Q: The target is an antibiotic biosynthesis monooxygenase from Ilumatobacter sp.

Target sequence: MSKISLIAKITAADGKSTDLRDALGRLVAAADEEDGLEVYSAHAANDEPGTFYFFELYRDGDALSTHGQSEAMKAAMAAVGECLGGAPELTMMTPVVAKGLDL

Starting minibinder: SREVYKLIATILYGSFLAPKDKEYYKKLVKYSKDYVDKYFSKFSDEDGLVLAKVMKNKDFEKDDIIEIMKKWIENRSDEVVKEFLEILN

A model of the two together, with the target as the first chain:
């Protein structure tokens, strides 16, 4: 079964960059209970203040389709939503090779 | 199918905004319908049923889910359509 990866571009609403960063910390912490979500990392874009890129790695399609169902995740996702300046932009990918990831 | 994963991810990320932004929700519904209209032939019976569950879990309106999945529904057996509708109840 091949794993699923994606990158999501997430941009804070004007004046919400610090709040978004804090909310992303809670989001990542809430994801600890999702065993099939193997990598869930947010990265600040150095040249775009308030913009973050998420890299995500899912064990399989079942892990992806059940992502975000816990009450902790629902609460964390709502908090992130309060900070967003627009719709996230997604790029779906298939892992090919890696150092530091179990493919 | 790979095509269904893109829509699943889009719906999951759209759930950050859709509860508080009715205009964004309408855009998400339109995008989802256009996507299904384009790729329904790539979706298995299971893909469509999973997609219905994801939308239901993210509080999409029943009528919107049916409209989004219309092209997929038209290409399914009566038994699969019955399962789909049961998910929405």
């Amino acid at each position: 079964m091949s794993k699923i990866s994606l990158i999501a571009k997430i941009t804070a609403a004007d004046g919400k960059s610090t709040d978004l960063r804090d909310a992303l910390g809670r989001l990542v912490a809430a994801a600890d209970e999702e065993d099939g979500l193997e990598v869930y990392s947010a990265h600040a874009a150095n040249d775009e203040p308030g913009t973050f890129y998420f890299f995500e790695l899912y064990r399989d399609g079942d892990a992806l389709s059940t992502h975000g169902q816990s009450e902790a995740m629902k609460a964390a996702m709502a908090a992130v939503g309060e900070c967003l300046g627009g719709a996230p932009e997604l790029t779906m990918m298939t892992p090919v090779v890696a150092k530091g990831l179990d493919l | 199918s790979r095509e269904v994963y893109k829509l699943i991810a889009t719906i999951l990320y759209g759930s950050f905004l859709a509860p508080k932004d009715k205009e964004y929700y309408k855009k998400l519904v339109k995008y989802s319908k256009d996507y299904v209209d384009k790729y329904f032939s790539k979706f298995s019976d299971e893909d469509g049923l999973v997609l219905a569950k994801v939308m239901k879990n993210k509080d999409f309106e029943k009528d919107d889910i049916i409209e989004i999945m219309k092209k997929w529904i038209e290409n399914r057996s009566d038994e699969v359509v019955k399962e789909f509708l049961e998910i929405l109840n």

A: All structures and outcomes here are computed by a structural model, so they are plausible but untested.

Q: What does L17Y do? The binder's Leu17, in helix 1, lies against the target's Leu84, Gly86 and Ala87.

A: It is predicted to stabilize the complex, and this variant becomes the current lead. Tyr17 keeps those partners, while the binder's Lys20 gains a hydrogen bond to the backbone of target Leu84. A broad ring probably suits this loop, where glycine leaves the backbone exposed.

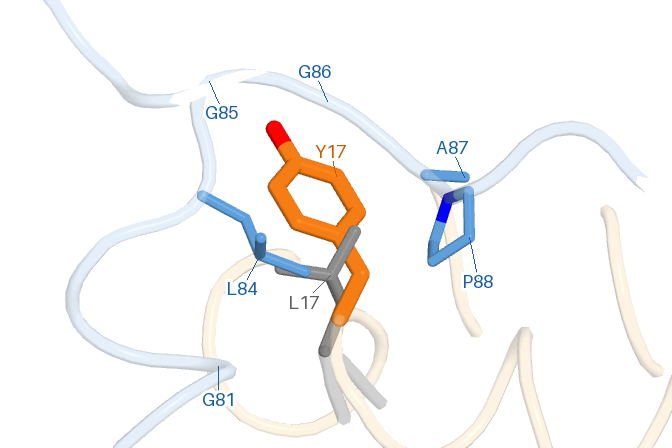
L17Y beside the target's Leu84 to Pro88, with the old side chain gray, the new one orange and target residues blue. Here and below, any dashes link polar atoms that lie close in one sampled model; a bond that most other predictions lack is treated as absent in the text.

Q: And K6R, where the binder's Lys6 rests on the target's Met92?

A: Predicted binding is about the same, so the swap is not kept. Arg6 also touches Met92, presumably because both residues offer a long stem with a positive tip.

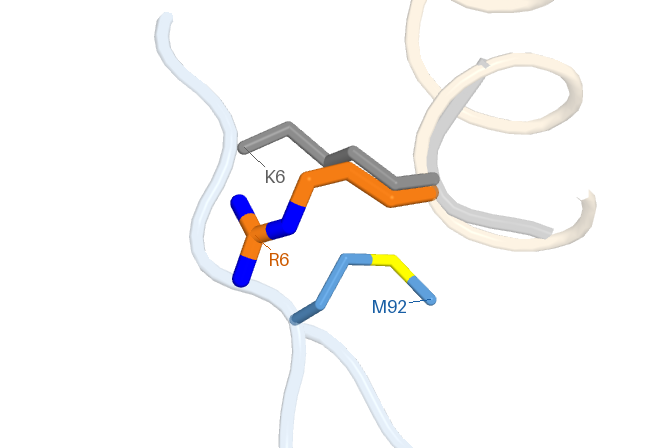
K6R next to the target's Met92.

Q: What about Y5I/Y17D? The binder's Tyr5 meets the target's Ile4, Gly61 and Leu64, and Tyr17 covers the Leu84 loop.

A: That is a large predicted loss, and the model cannot place the binder reliably. A short, charged aspartate seems ill suited to that nonpolar loop, though either swap could be responsible.

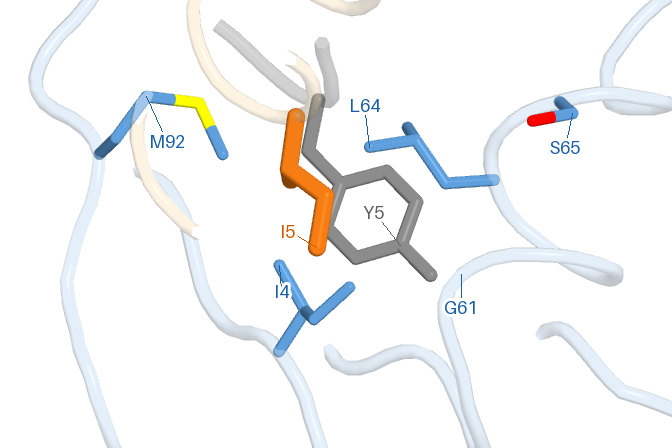
Y5I with the target's Ile4, Gly61 and Leu64.

Q: How does A9V fare? The binder's Ala9 sits against the target's Leu90 and Met92.

A: It is predicted to bind worse. Val9 additionally reaches the target's Leu6 and Leu64, but binder Tyr13 loses target Leu6 and binder Phe16 loses target Leu27. The extra bulk may keep helix 1 from seating properly.

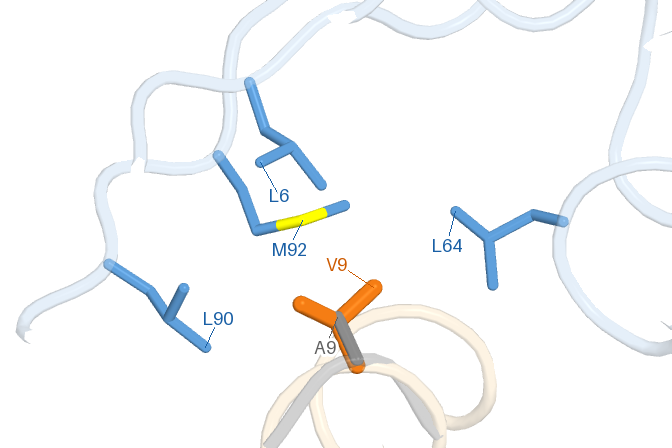
A9V among the target's Leu6, Leu64, Leu90 and Met92.

Q: Does K6L change anything, given that the binder's Lys6 touches the target's Met92?

A: Predicted binding is weaker. Leu6 still meets Met92, while the binder's Asn57 slips away from target Gln69. The contacts explain little, though a long, charged residue may suit this spot better.

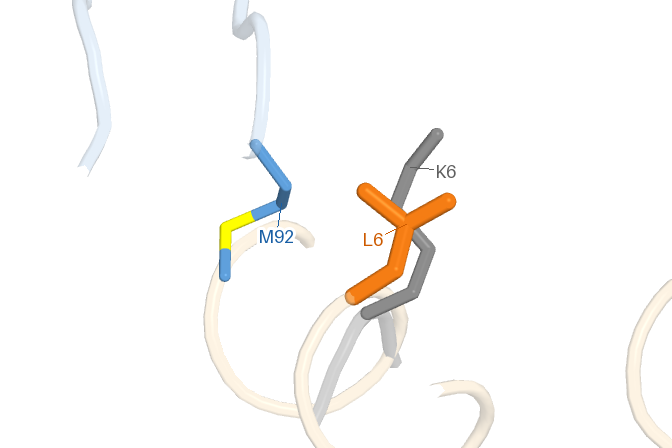
K6L alongside the target's Met92.

Q: What happens with K53R? The binder's Lys53, in helix 3, has no lasting contact with the target.

A: The prediction is essentially unchanged, and the current lead stays. Arg53 finds no regular partner either, which probably explains the indifference.

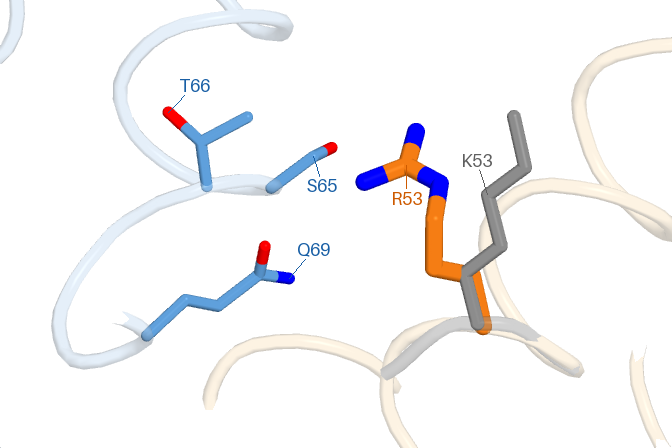
K53R near the target's Ser65, Thr66 and Gln69.

Q: Take F16Q. The binder's Phe16 nestles against the target's Leu27, Met77 and Val80.

A: The swap is predicted to destabilize the complex. Gln16 retains only Met77, and the binder's Lys58 loses its hydrogen bond to the backbone of target Gly68. A polar amide is likely a poor match for this greasy patch.

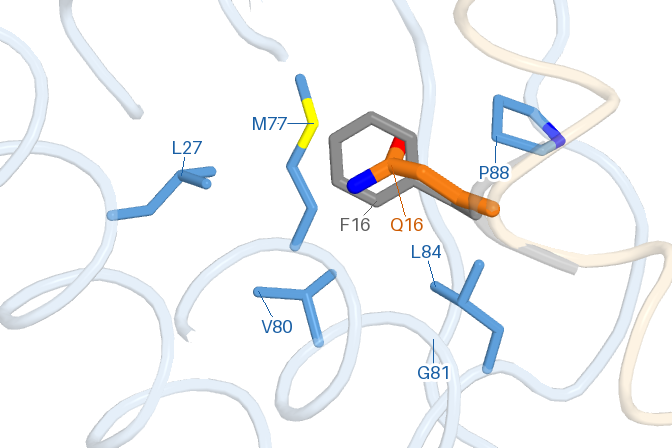
F16Q facing the target's Leu27, Met77 and Val80.

Q: And L12E/Y17D? The binder's Leu12 touches the target's His67, and Tyr17 lies along Leu84, Gly86 and Ala87.

A: This variant is predicted to bind far worse, with no dependable binding arrangement. Both swaps put negative charge on the contact face, where shedding water is probably costly. Their separate effects are unknown.

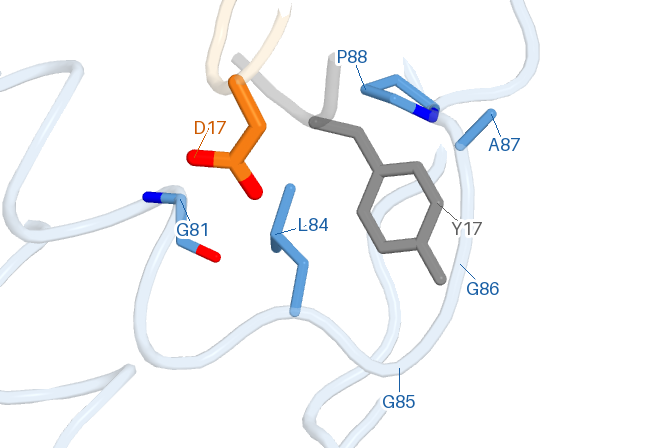
Y17D beside the target's Leu84, Gly86 and Ala87.

Q: What comes of A9F/N57D? The binder's Ala9 faces the target's Leu90 and Met92, and its Asn57 touches target Gln69.

A: The result is a predicted loss. Phe9 gives up Leu90 and contacts the target's Leu6, Tyr58, Leu64 and Met92, while Asp57 forms a salt bridge with target Lys74. As with valine, crowding at position 9 may outweigh new contacts, although the second swap clouds that reading.

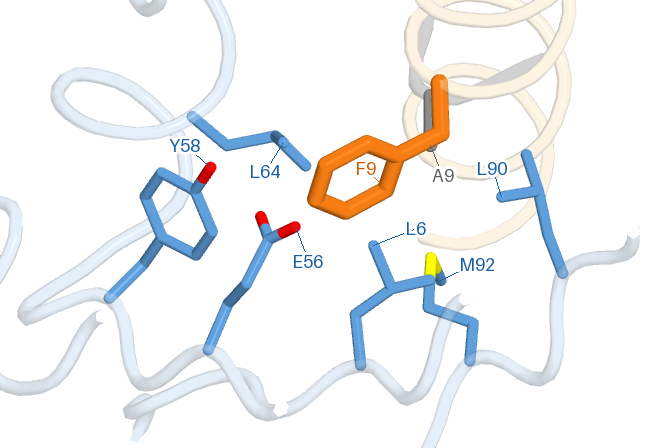
A9F with the target's Leu6, Tyr58, Leu64, Leu90 and Met92.

Q: How about Y5R/K6V? The binder's Tyr5 contacts the target's Ile4, Gly61 and Leu64, and Lys6 contacts Met92.

A: Predicted binding is much weaker. Arg5 holds on to Ile4 alone, and Val6 has no consistent partner. Together they appear to loosen the start of helix 1.

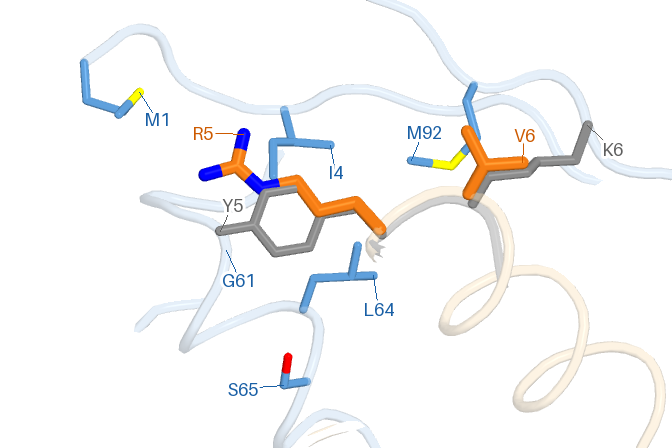
Y5R/K6V near the target's Ile4, Gly61, Leu64 and Met92.

Q: What does A9P/F16E do? The binder's Ala9 meets the target's Leu90 and Met92, and Phe16 meets Leu27, Met77 and Val80.

A: It is predicted to destabilize the complex severely, leaving the binder's position uncertain. Proline tends to break helices, and glutamate would bring charge to a hydrophobic patch, so either could be the cause.

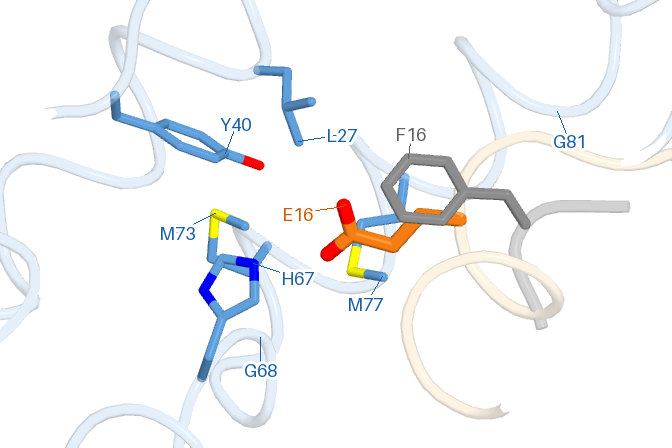
F16E, overlaid on the earlier design's pose, with the target's Leu27, His67 and Met77.

Q: Consider Y5H/T10Y/V50Q/N57T. The binder's Tyr5 touches the target's Ile4, Gly61 and Leu64, Thr10 grazes Leu90, Val50 grazes Ser65, and Asn57 rests on Gln69.

A: The variant is predicted to bind worse. His5 and Tyr10 keep much the same contacts, Gln50 hydrogen-bonds to target Asp62, and Thr57 only brushes target Gln69 and Lys74. These changes point to no clear culprit.

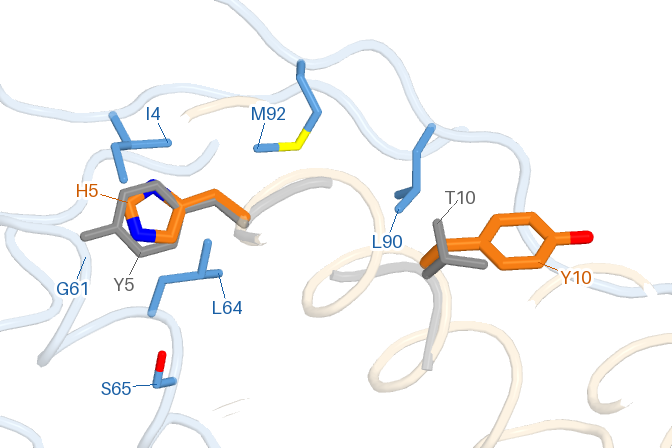
Y5H and T10Y with the target's Ile4, Gly61, Leu64 and Leu90.

Q: And I8V/Y17R? The binder's Ile8 lies against the target's Leu64 and Ser65, and Tyr17 against Leu84, Gly86 and Ala87.

A: The predicted loss is large. Val8 no longer reaches Ser65, Arg17 merely skims Gly86 and Ala87, and the hydrogen bond from binder Lys20 to target Leu84 disappears. Poorer coverage of the loop is a plausible reason, though the smaller valine may contribute.

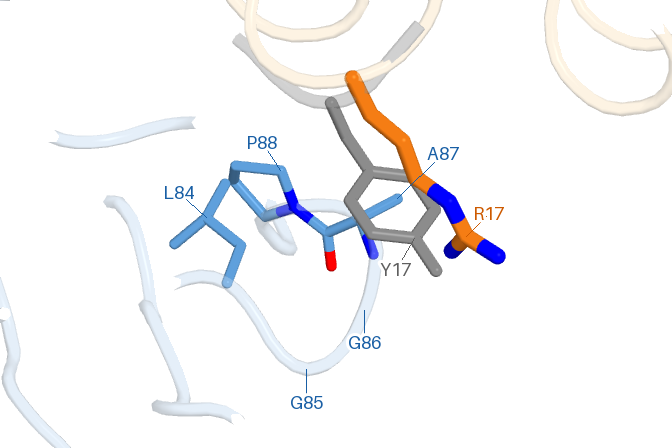
Y17R along the target's Leu84 to Pro88.

Q: What about I8L/Y17F/Y24D/K58R? The binder's Ile8 touches the target's Leu64 and Ser65, Tyr17 the Leu84 loop, and Tyr24, in helix 2, Ala87. Its Lys58 hydrogen-bonds to the backbone of target Gly68.

A: Predicted binding is weaker. Leu8 keeps only Leu64, Phe17 shifts to Leu84 and Pro88, Asp24 loses touch, and Arg58 just grazes the target's Gly68 and Lys74. The binder's Phe16 also leaves target Leu27 and Val80. The fit seems to loosen in several places, so tyrosine's hydroxyl cannot be singled out.

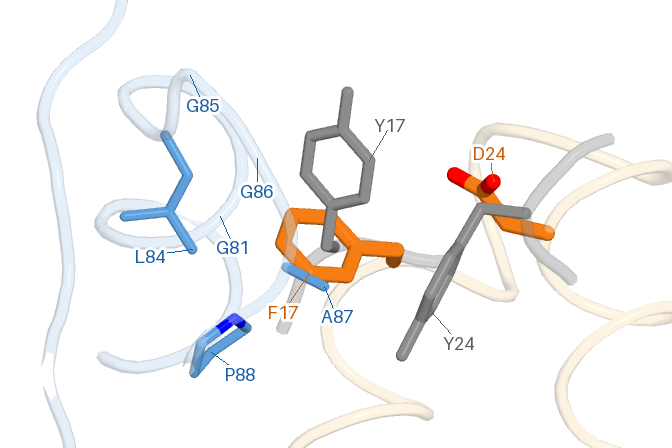
Y17F and Y24D around the target's Leu84, Ala87 and Pro88.

Q: How does I8T/L12F/Y24L/V54T fare? The binder's Ile8 meets the target's Leu64 and Ser65, Leu12 meets His67, Tyr24 meets Ala87, and Val54 lightly touches Ser65 and Gln69.

A: It is predicted to bind much worse, and no trustworthy pose emerges. Added polarity at position 8 or bulk at 12 could disturb the fit, but the swaps cannot be disentangled.

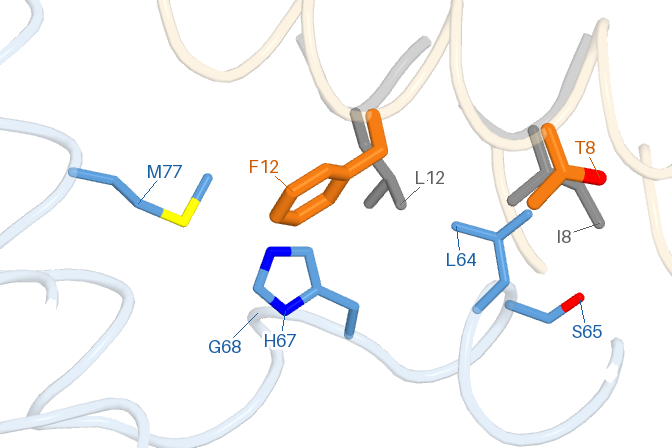
L12F and I8T near the target's Leu64, Ser65 and His67.

Q: What happens with Y5D/Y13W? The binder's Tyr5 contacts the target's Ile4, Gly61 and Leu64. Its Tyr13 contacts the target's Leu6, Ala8, Pro88 and Leu90 and hydrogen-bonds to Glu56.

A: The pair gives a predicted gain and becomes the current lead. Asp5 keeps Ile4 and Leu64. Trp13 trades Leu6 for the target's Ile10 and Phe54 while preserving the bond to Glu56. Its larger ring probably fills the space over the target's strands better while still donating a hydrogen bond, though neither swap appears alone.

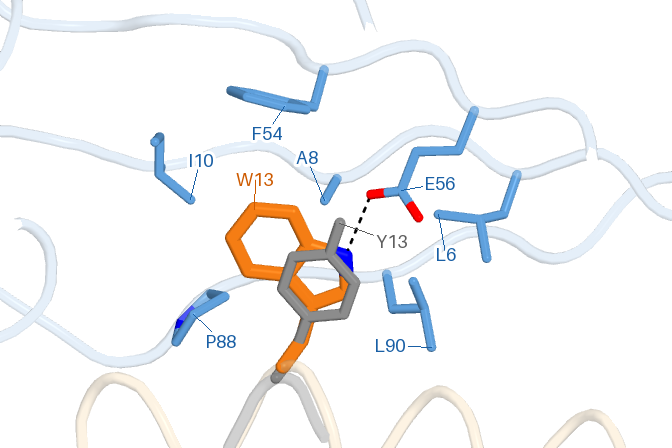
Y13W among the target's Ala8, Ile10, Phe54, Glu56, Pro88 and Leu90.

Q: And K6R/F16M/E46K/V50A? The binder's Lys6 touches the target's Met92, and Phe16 touches Leu27, Met77 and Val80. In helix 3, Glu46 has no regular partner and Val50 brushes target Ser65.

A: Predicted binding is stronger, making this the current lead. Lys46 forms a salt bridge with target Asp62, Met16 keeps Met77 and Val80, and Arg6 and Ala50 retain their predecessors' contacts. Placing positive charge near Asp62 may help, and methionine keeps position 16 hydrophobic. K6R was neutral earlier, but no single swap can take the credit.

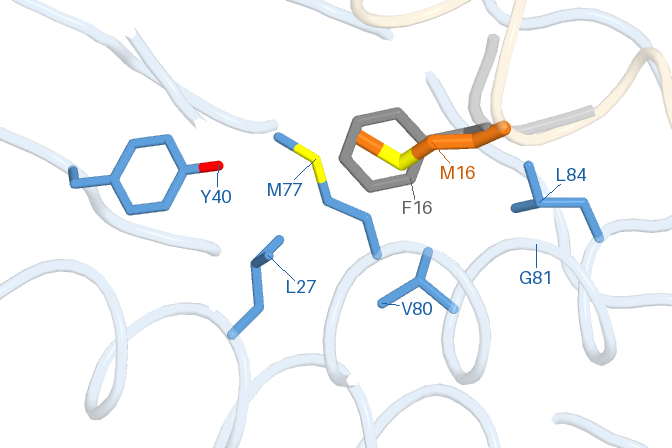
F16M facing the target's Leu27, Met77 and Val80.

Q: What does L12K do, where the binder's Leu12 leans on the target's His67?

A: It is predicted to destabilize the complex. Lys12 touches the target's Ser65 and His67 and hydrogen-bonds to their backbones. Those bonds may not repay the cost of drawing a charged group out of water.

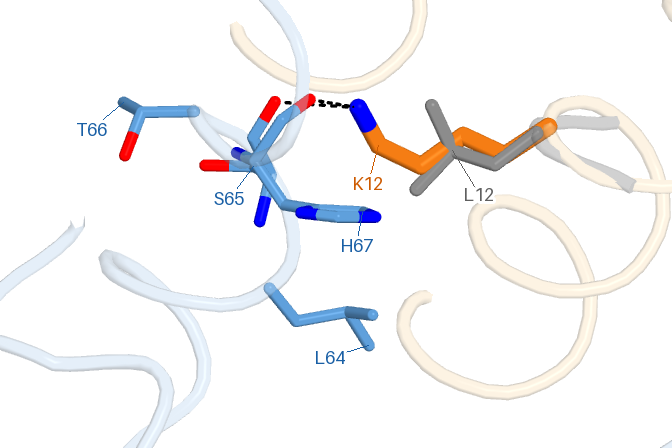
L12K beside the target's Ser65 and His67.

Q: How about W13Y/V54I? The binder's Trp13 contacts the target's Ala8, Ile10, Phe54, Pro88 and Leu90 and hydrogen-bonds to Glu56. Its Val54 rests on target Ser65.

A: This variant is predicted to bind worse. Tyr13 hydrogen-bonds to the target's Glu56 and His67 but loses Ala8, Ile10 and Phe54, while Ile54 stays on Ser65. That supports the value of tryptophan's larger ring, though V54I could play a part.

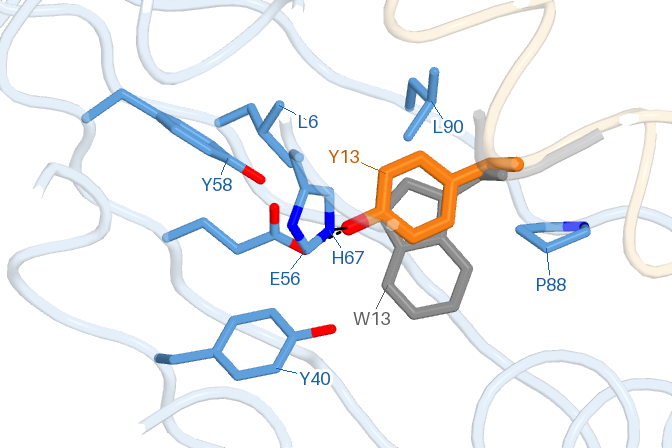
W13Y with the target's Glu56, His67, Pro88 and Leu90.

Q: Which design is best overall?

A: The one carrying Y5D/K6R/Y13W/F16M/L17Y/E46K/V50A. It is predicted to bind far better than the starting design, and its interface is modelled with confidence.

Final sequence: SREVDRLIATILWGSMYAPKDKEYYKKLVKYSKDYVDKYFSKFSDKDGLALAKVMKNKDFEKDDIIEIMKKWIENRSDEVVKEFLEILN

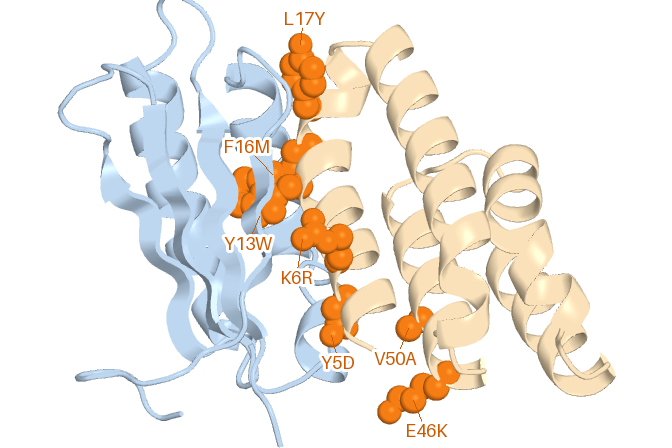
The final complex, with the target pale blue, the binder pale orange and side chains that differ from the start as orange spheres.

Q: What does this target want from a binder?

A: The predictions favor a largely nonpolar face on helix 1. At binder position 13, they favor tryptophan, which covers the target's strands and donates a hydrogen bond to Glu56. Position 17 does best with tyrosine on the target's Leu84 to Ala87 loop, the only gain traced to a single swap. Position 16 suits a hydrophobic side chain, methionine or phenylalanine, against target Met77 and Val80. Alanine at 9, isoleucine at 8 and leucine at 12 complete the face.

Around the edge, the predictions favor lysine or arginine at binder position 6 and, more tentatively, lysine at 46 opposite target Asp62. Position 5 can accept aspartate, at least alongside Trp13.

They disfavor bulk or proline at binder position 9, glutamine at 16 and charge at 12, 16 or 17, although much of that evidence comes from combined swaps. Extra contacts or hydrogen bonds do not by themselves ensure a predicted gain.